# What Does an Acidic Helix Ask of an Antibody?

Near the very start of the target's chain, on a helix, sits a phenylalanine: a flat, greasy ring in a neighborhood rich in acidic residues. How does an antibody satisfy both the grease and the charge? The target is an ASCH domain-containing protein from Chlorobiaceae, and the binder is an antibody Fv with two chains, VH and VL. The structures are predicted, and whether a mutation strengthens, weakens or preserves binding is judged by computation, not at the bench.

Target sequence: MDFSEFVLAFHEQIKVGSIFRNPKKGDSTVMSVKNGKVRYKREESNFYISIEVLYQAYSTFIGRKMSTKDLKAYKPEIFDQNGTPPGHGCNTTFLLCVLVEMNLARSIEGKGVSGDPFFVIIDSY

Starting design: VH: EVKLQESGPGLVAPSQSLSITCTVSGFSLTSYIVNWVRQPPGKGLEWLGMITALGTTSYNSALKSRLSISKDNSKSQVFLKMNSLQTDDTARYYCARDNLGDYQRGMDYWGQGTSVTVSS VL: DIELTQSPASLAVSLGQRATISCRASKSLGPYRSRYMFWYQQKPGQPPKLLIYLLKNRHSGVPDRFWGSGSGTDFTLNIHPVEEEDAATYYCQHLYNDIYTFGAGTKLEIK

Computed backbone of the complex, before any changes:
């Protein structure tokens, strides 16, 4: 889907108060969707990610496997706590959860360990 | 208060380039799409192009080779450049905000427009 | 890309009656993509104003006597009852693959 379609679908399917079970542990809760950004809470911390960034990652990996490792390599300033400037690793699994919720991927796979990171296969239709 | 204001040269000779600045206030260019639209005197609206919050651009297919849109987020300014002007490029040029920030879409705020005349 | 054909180019409607403005897409839009239809009102000497977004939603401050509908190739803006202040030119606009397309406009006059 193009950017305009993605934004519309996101708005319809990702609600304030939506809870995503993270693949390893804990939950992520959508706290607000405002000014083109999602604020979500994980444990006691708030995280922010642009919907356009979510789309750019989706568009880059459409029809392919997309892992948390791939995302950290793709945009470390968003997805990698060790980036320069540092991003947030929580954004990787949040994106995977969003794509599954939007039916753009079936399920999160992988064990979340070295050599077998969490991933989705993004549908191309 | 959301505002957009266009500033341009007024009169341009044929074959020259047009540069127009859209200065915005009341919203962040990092959260909204800005579109450029023109209207020849007595005629309809024609979309020229847009720039997204992250700086991705899209252009009218018929005009793409002559257009460039850029922005400076820190100055709250969006720039339109159009090359190789002809007399039929005479129009009022608008910038308009796309309501992406609230997921409604649609150009909800427009500038007053700036008149550009291409005359030999 | 999508082309939009508006009709009529102008119409005159009596105060209190119904105005119907047509916008036809150059190819059939599926039910999902039909939602990317927008309507704008423009009065002389003013920039356009957003009336209808995403096919049938009224923008803030737009009275409920305005409504949009349609699917496939055929889309309409309806105004009922028509009031004196509705004298303006109306544009449809579609958004497809991040390309914005306007119709040529329909001028509404009150007789």
């Amino acid at each position: 889907m193009d950017f305009s379609e993605f934004v519309l679908a996101f708005h319809e399917q990702i609600k304030v108060g939506s809870i995503f079970r993270n693949p390893k542990k804990g939950d992520s809760t959508v706290m607000s969707v405002k000014n083109g950004k999602v604020r979500y809470k994980r444990e006691e911390s708030n995280f922010y990610i642009s919907i356009e960034v979510l789309y750019q990652a989706y568009s880059t990996f459409i029809g392919r496997k997309m892992s948390t490792k791939d995302l950290k390599a793709y945009k470390p300033e968003i997805f990698d706590q060790n980036g320069t400037p540092p991003g947030h690793g929580c954004n990787t699994t949040f994106l995977l959860c969003v794509l599954v919720e939007m039916n753009l991927a079936r399920s999160i796979e992988g064990k979340g360990v070295s050599g077998d990171p969490f991933f989705v296969i993004i549908d191309s239709y | 208060e959301v505002k957009l204001q266009e500033s341009g040269p007024g009169l341009v000779a044929p074959s020259q380039s047009l540069s127009i600045t859209c200065t915005v206030s009341g919203f962040s260019l990092t959260s909204y799409i800005v579109n450029w639209v023109r209207q020849p005197p007595g005629k309809g609206l024609e979309w020229l192009g847009m720039i997204t919050a992250l700086g991705t651009t899209s252009y009218n297919s018929a005009l793409k080779s002559r257009l460039s849109i850029s922005k400076d987020n820190s100055k709250s300014q969006v720039f339109l450049k159009m090359n190789s002007l002809q007399t039929d490029d005479t129009a009022r040029y608008y910038c308009a905000r796309d309501n992406l920030g609230d997921y409604q879409r649609g150009m909800d705020y427009w500038g007053q427009g700036t008149s550009v005349t291409v005359s030999s | 890309d999508i082309e939009l054909t508006q009709s009529p180019a102008s119409l005159a409607v009596s105060l209190g009656q119904r105005a119907t403005i047509s916008c036809r897409a150059s190819k059939s839009l599926g039910p999902y993509r039909s939602r990317y239809m927008f309507w704008y009102q423009q009065k002389p000497g003013q920039p356009p104003k957003l009336l209808i977004y995403l096919l049938k939603n009224r923008h803030s401050g737009v009275p409920d006597r305005f409504w949009g509908s349609g699917s496939g190739t055929d889309f309409t803006l309806n105004i009922h009852p028509v009031e004196e202040e509705d004298a303006a030119t109306y544009y449809c606009q579609h958004l497809y693959n991040d390309i914005y397309t306007f119709g040529a406009g329909t001028k509404l006059e009150i007789k």

Residues are numbered sequentially along each chain, not by an antibody scheme. The phenylalanine is F3. Near it lie the target's acids D2, E5 and E12, with E52 on another helix and N35 and G36 in a loop.

## Around the rim: E52, S4 and D2

Begin with VH L54, in CDR-H2. Its backbone hydrogen-bonds to the target's E52, and its side chain packs against E52 and V53. Is binding lost with VH L54→N? Yes, binding is predicted to decline, and the working design keeps its leucine. The model finds no settled position for N54, so there are no new contacts to read. One plausible reason is that a polar side chain is a poor replacement for a greasy one beside V53.

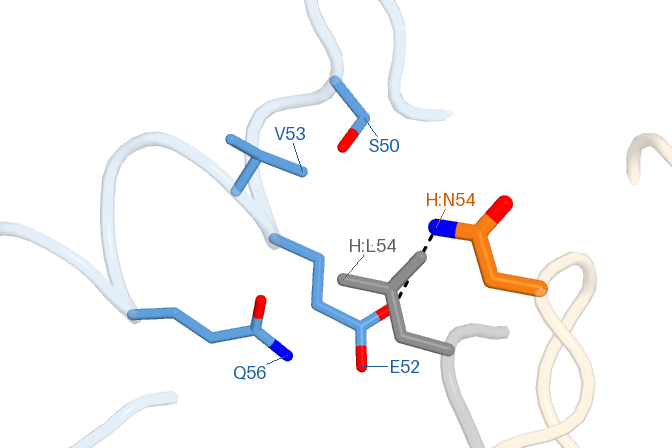
VH L54→N, with the old side chain in gray, the new one in orange and target residues S50, E52, V53 and Q56 in blue. Dashes in these pictures mark polar contacts in a single prediction; some don't hold up in repeat predictions, and the text doesn't count them.

Now cross to CDR-L1, where the side chain of VL Y36 hydrogen-bonds to the backbone of S4 and E5 and packs on S4, E5 and L8. Is VL Y36→L likely to make the binder stickier toward the target? Yes, the prediction is a stickier binder, and L36 joins the working design. Yet L36 packs only on S4, and the hydrogen bonds are gone. The listed contacts don't explain the gain.

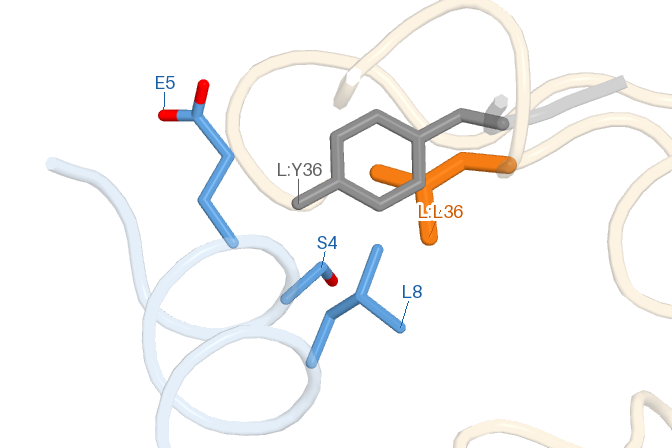
VL Y36→L, with target residues S4, E5 and L8.

In CDR-L3, VL Y96 only grazes the target's D2. Relative to the working design, would VL Y96→R be expected to raise or lower binding? Neither; the prediction is roughly level, and Y96 stays. R96 still only grazes D2, although the backbone of VH G101 picks up a hydrogen bond to H11. Opposite charges attract, but here no salt bridge forms, which may be why little changes.

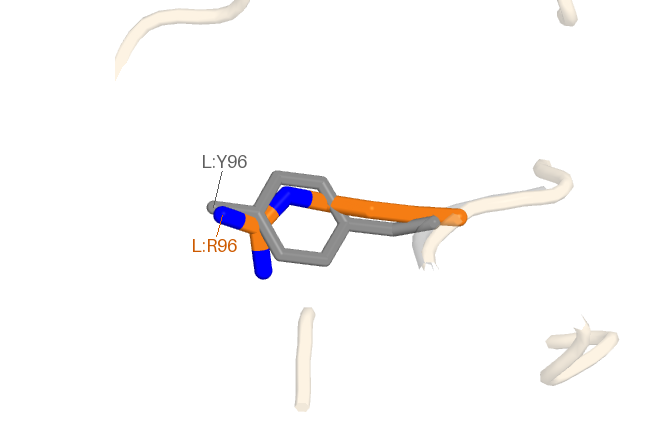
VL Y96→R, where no target residue is close enough to be drawn.

Back in CDR-H2, VH T52 hydrogen-bonds to E52 through its side chain and packs against it. Should VH T52→Y be considered a gain-of-binding variant? No, it is predicted to lose binding, and by a large margin, so T52 remains. The model cannot place Y52 with confidence. Tyrosine is far bulkier than threonine, and it probably doesn't fit the space available.

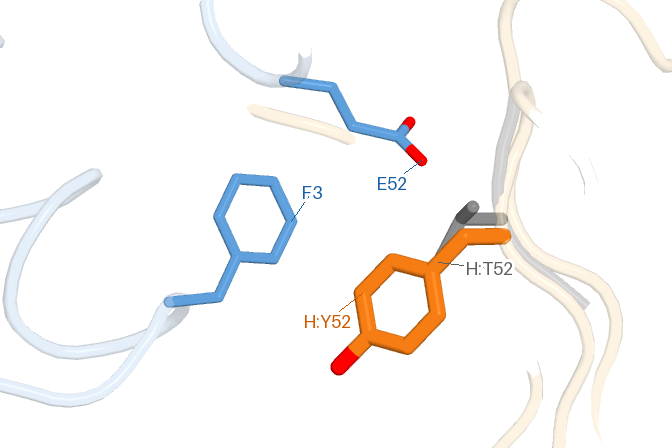
VH T52→Y, with target residues F3 and E52.

## F3 and the charged helix face

What can a residue with no side chain offer? VH G101, in CDR-H3, brushes past the target's H11 and G36. Does VH G101→L help or hurt? It helps, by prediction, and L101 is carried forward. The new leucine packs on F3 and G36, while its backbone hydrogen-bonds to H11. The likely reason is simple: a greasy side chain now meets F3, where glycine had nothing to give.

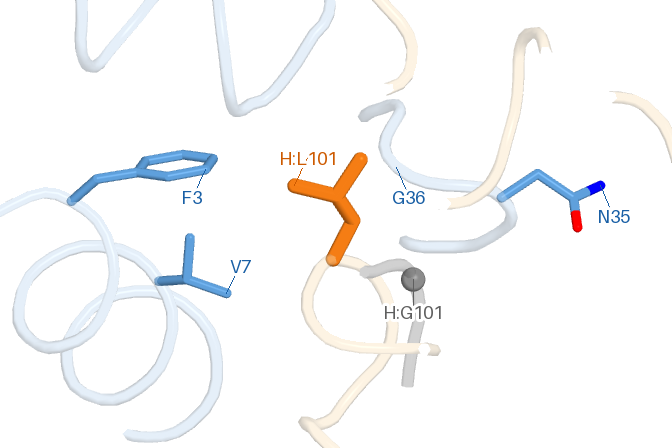
VH G101→L, with target residues F3, V7, N35 and G36.

Next, VL Y32 in CDR-L1. In the working design it packs on L8 and A9 and hydrogen-bonds to Q13. Is binding lost with VL Y32→R? No, a gain is predicted, and R32 is kept. It still packs on L8 and A9, adds E5, and forms a salt bridge with E12; nearby, VL L36 now packs on L8 as well. A positive charge facing the helix's acids probably accounts for much of this.

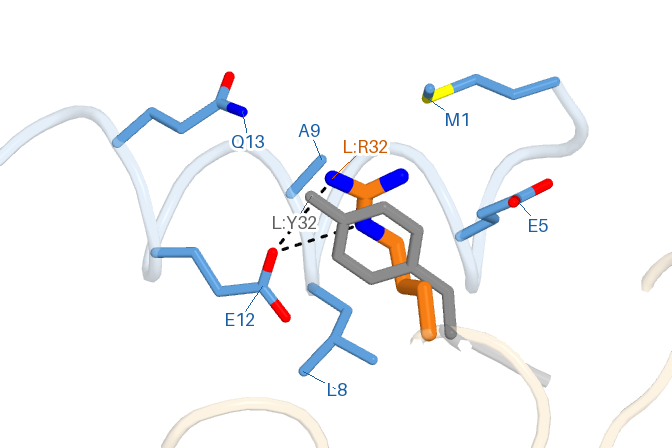
VL Y32→R, with target residues M1, E5, L8, A9, E12 and Q13.

Its neighbor VL R33 forms salt bridges with D2 and E5 and packs on E5. Is VL R33→K likely to make the binder stickier? No, stickiness is predicted to stay about the same, and the arginine is retained. K33 makes the same salt bridges and the same packing contact. Both side chains are long and positively charged, and that seems to be what counts here.

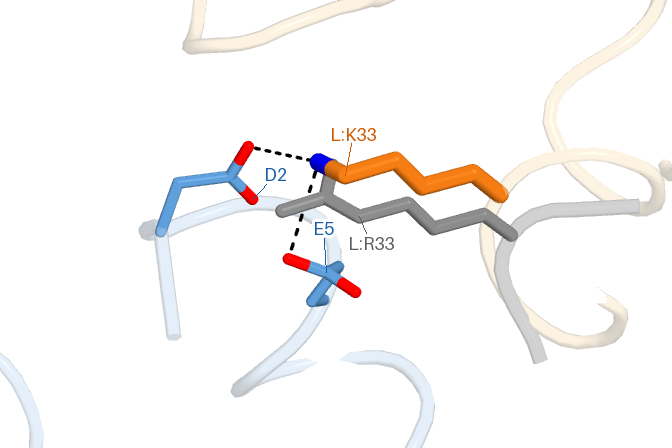
VL R33→K, with target residues D2 and E5.

## Where VH meets E52, V7 and H11

Consider two mutations at once. VH L54 still has its backbone hydrogen bond to E52 and its packing on E52 and V53, while VH Q104, in CDR-H3, packs on V7. Relative to the working design, would VH L54→N + VH Q104→Y be expected to raise or lower binding? Lower it, most likely, and by a lot; neither mutation is adopted. This time N54 is placed: it keeps the backbone bond, adds a side-chain hydrogen bond to E52, and loses V53. Y104 packs on S4, V7 and L8 and hydrogen-bonds to the backbone of S4. Elsewhere, VH L100 lets go of F3 and VL R35 lets go of L8. N54 is also predicted to be worse alone, in an earlier working design, but Y104's share remains unknown.

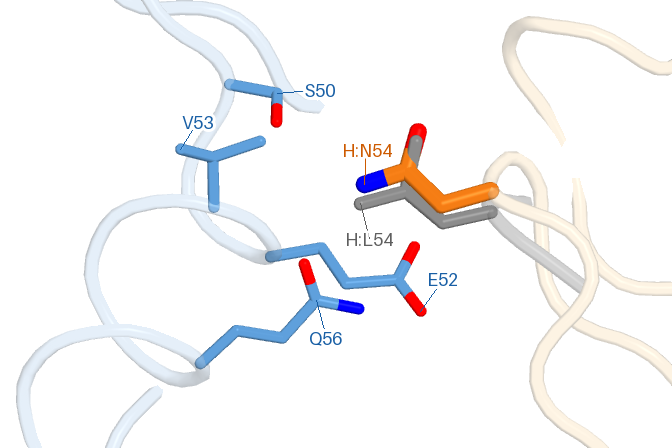
VH L54→N, from the variant that also carries VH Q104→Y, with target residues S50, E52, V53 and Q56.

At the edge of CDR-H2, VH T56 skims E52 and Q56. Should VH T56→V be considered a gain-of-binding variant? No, binding is predicted to be neutral, and T56 stays. V56 skims the same two residues. The two side chains are similar in size, and neither has much of a hold on the target.

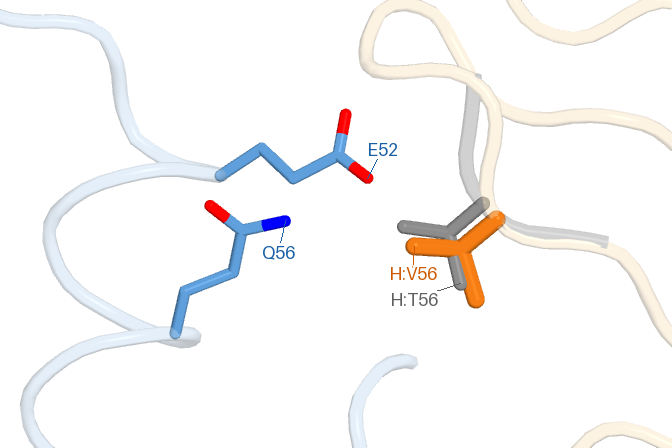
VH T56→V, with target residues E52 and Q56.

Another pair: VH Y103, in CDR-H3, packs on H11, and VL R35, in CDR-L1, packs on L8 and forms a salt bridge with E12. Does VH Y103→K + VL R35→K help or hurt? It helps, with a large predicted gain, and both lysines enter the working design. K103 has no steady contact with the target, while K35 repeats what R35 did. The changes lie elsewhere: VH I33 now packs on F3, VH Q104 hydrogen-bonds to H11, and the backbones of VH L101 and G36 pair. VL N97 gives up a backbone hydrogen bond to D2, and VL D98 no longer crowds D2 with its like charge. Easing that repulsion may help, but the two mutations can't be credited separately.

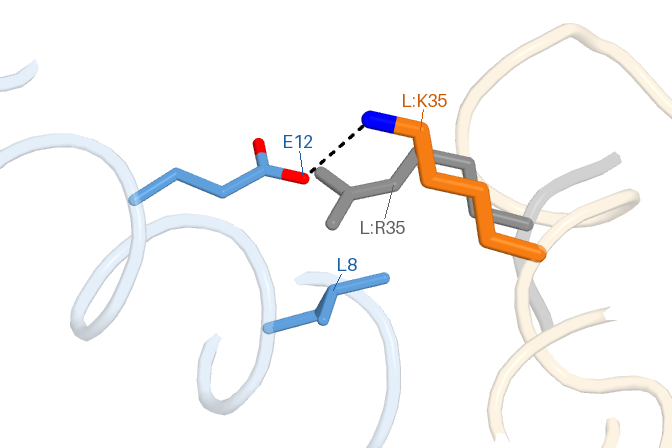
VL R35→K, from the variant that also carries VH Y103→K, with target residues L8 and E12.

## F3, E5 and N35 under CDR-H1 and CDR-L1

If VH I33, in CDR-H1, packs on F3, would an aromatic ring do as well? Is binding lost with VH I33→Y? Yes, a large decline is predicted, and the isoleucine stays. Y33 still packs on F3, VH L101 gains contacts with H11 and G36, and VH Q104 gains one with the backbone of S4. But VH S31 loses N35 altogether, and VH L54 loses V53. The larger side chain probably pushes its neighbors out of place.

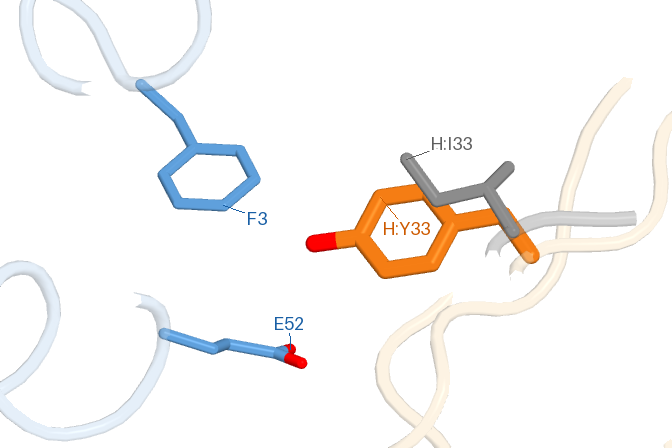
VH I33→Y, with target residues F3 and E52.

Return to VL R33, with its salt bridges to D2 and E5 and its packing on E5. Is VL R33→I likely to make the binder stickier? No, it is predicted to be less sticky, and R33 remains. I33 on VL keeps only the packing on E5. VL R32 picks up a salt bridge with E5, and VL N97 a backbone hydrogen bond to D2. VH L100 shifts from F3 to S4, while VH I33 and VL N97 also lose their contacts with F3. Lysine holds level at this position and isoleucine does not, which suggests that the positive charge matters.

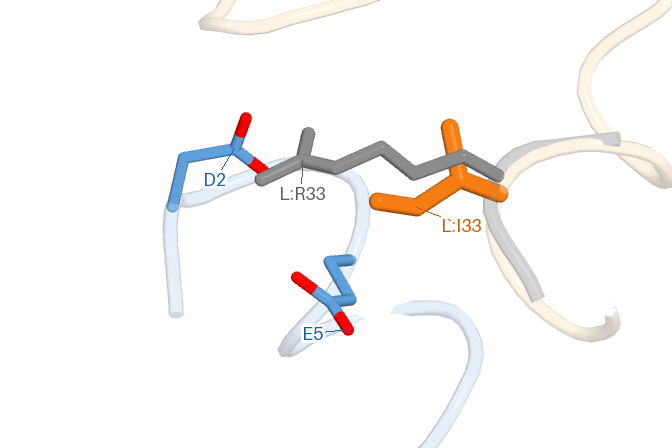
VL R33→I, with target residues D2 and E5.

In CDR-H1, the side chain of VH S31 hydrogen-bonds to the backbone of N35 and packs on that residue. Relative to the working design, would VH S31→D be expected to raise or lower binding? Lower it, most likely, so the serine stays. On paper D31 looks busy: it hydrogen-bonds to N35's side chain, packs there, and forms a salt bridge with K37, to which the backbone of VH T30 also bonds. VH Q104, however, loses H11. These contacts alone don't explain the decline.

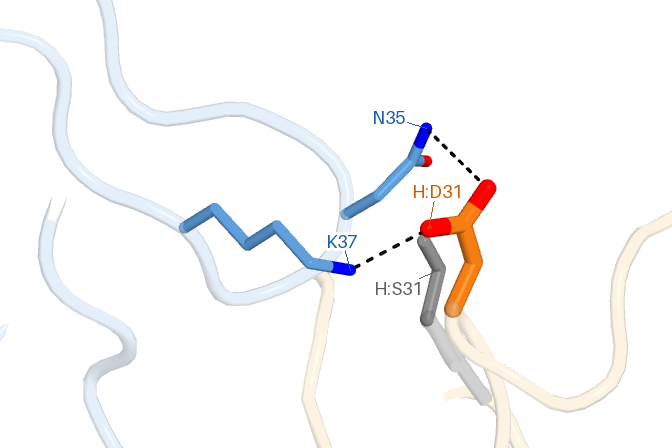
VH S31→D, with target residues N35 and K37.

## E52, Q56 and D2: CDR-H2 and CDR-L3

VH L54 comes up again, its backbone bonded to E52 and its side chain against E52 and V53. Should VH L54→S be considered a gain-of-binding variant? No, it is predicted to lose binding, and leucine holds its place. S54 keeps the backbone bond and adds a side-chain hydrogen bond to E52, but the packing disappears. As with asparagine, an extra polar contact probably doesn't repay the lost greasy one.

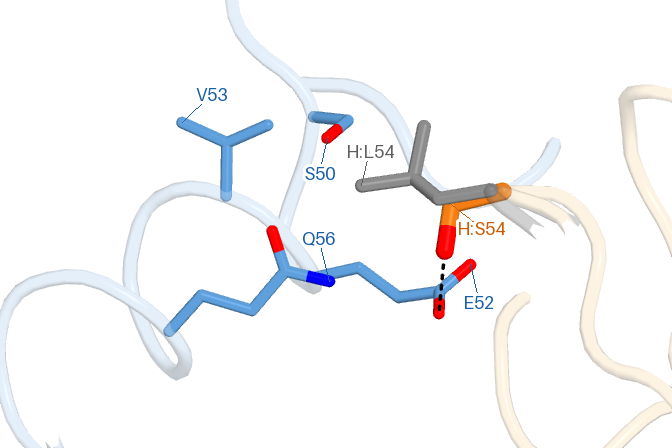
VH L54→S, with target residues S50, E52, V53 and Q56.

VL Y96 now sits at the margin of D2 and S4. Does VL Y96→T help or hurt? It hurts, by prediction, and the tyrosine stays. T96 does gain a hydrogen bond to D2, and the backbone of VL N97 gains another. But N97 no longer packs on D2, VH L100 moves from F3 to S4, and VH I33 loses F3. Threonine is much smaller than tyrosine, and the space it leaves may let the neighbors shift.

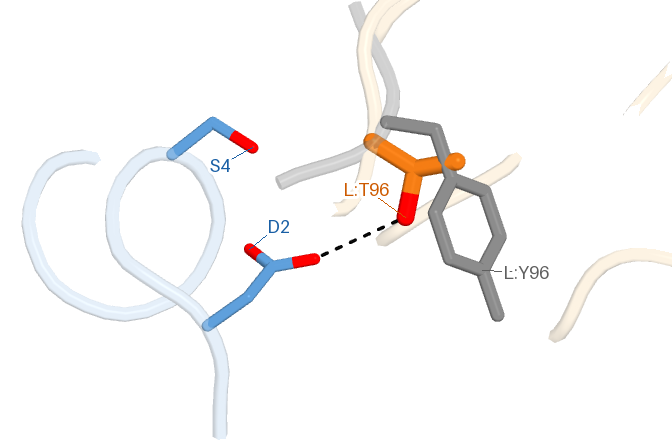
VL Y96→T, with target residues D2 and S4.

In the present working design, VH T56 hydrogen-bonds to Q56, and VL Y96 still lingers near D2 and S4. Is binding lost with VH T56→I + VL Y96→W? No, it is predicted to be preserved, at about the same level, and neither mutation is taken up. I56 skims E52 and Q56 without the hydrogen bond, and W96 stays as marginal as Y96. The bond to Q56 may be worth little, though a pair can hide effects that cancel.

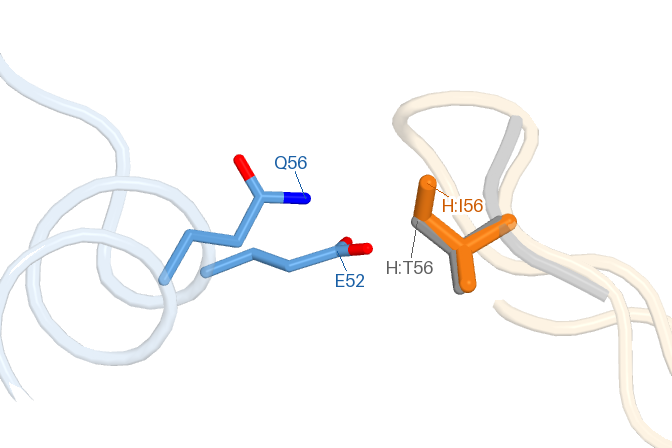
VH T56→I, from the variant that also carries VL Y96→W, with target residues E52 and Q56.

So take position 56 by itself, with T56 bonded to Q56. Is VH T56→V likely to make the binder stickier? No, stickiness is predicted to be about unchanged, and T56 stays. V56 loses the hydrogen bond and merely skims E52 and Q56. That again suggests the bond contributes little.

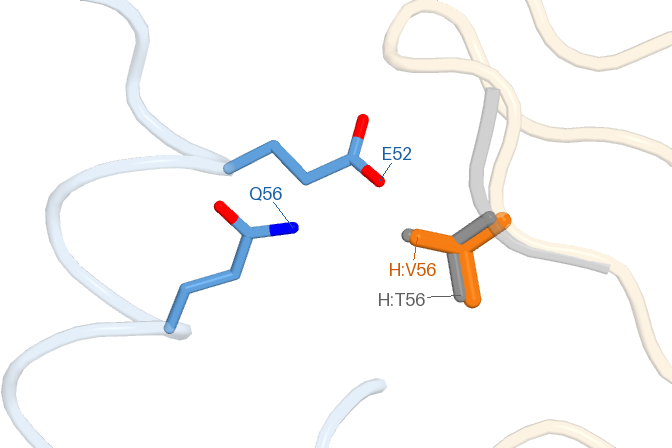
VH T56→V, with target residues E52 and Q56.

The overall best is therefore the design carrying VH G101→L + VH Y103→K + VL Y32→R + VL R35→K + VL Y36→L, predicted to bind far better than the start.

Final design: VH: EVKLQESGPGLVAPSQSLSITCTVSGFSLTSYIVNWVRQPPGKGLEWLGMITALGTTSYNSALKSRLSISKDNSKSQVFLKMNSLQTDDTARYYCARDNLLDKQRGMDYWGQGTSVTVSS VL: DIELTQSPASLAVSLGQRATISCRASKSLGPRRSKLMFWYQQKPGQPPKLLIYLLKNRHSGVPDRFWGSGSGTDFTLNIHPVEEEDAATYYCQHLYNDIYTFGAGTKLEIK

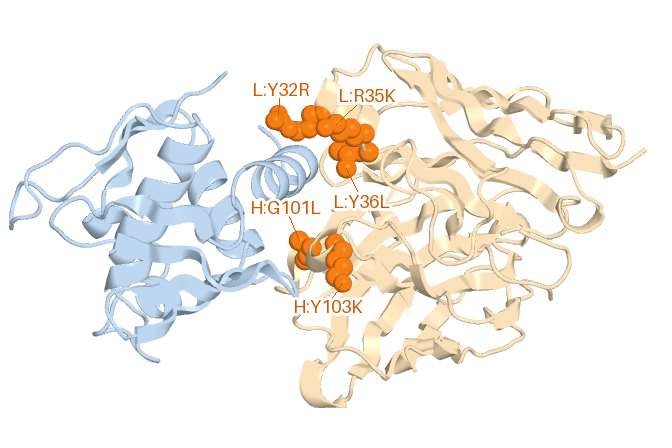
The whole final complex, with the target in pale blue, the binder in pale orange and the side chains that differ from the start as orange spheres.

## What this target wants from a binder

What do the predictions favor? Grease for F3, first of all: leucine at VH 101 and isoleucine, not tyrosine, at VH 33. Beside V53, they favor leucine at VH 54; asparagine and serine both fall short, even when they gain a hydrogen bond to E52.

Facing the acids D2, E5 and E12, they favor positive charge on CDR-L1. Arginine does well at VL 32, and arginine or lysine at VL 33, where isoleucine loses ground. Lysine at VL 35 also keeps the bridge to E12, but its benefit can't be separated from that of lysine at VH 103. Leucine at VL 36 is favored over tyrosine, for reasons the contacts leave open.

Small polar residues suit two places: threonine at VH 52, against E52, and serine at VH 31, against N35. VH 56 is forgiving. VL 96 tolerates arginine, and apparently tryptophan, but not threonine.

What is best avoided? Tyrosine at VH 52 or VH 33, polar replacements at VH 54, loss of charge at VL 33, and aspartate at VH 31. Tyrosine at VH 104 is suspect, though it has been seen only alongside a harmful partner. And a new hydrogen bond or salt bridge is no guarantee: several variants gain one and are still predicted to bind less well.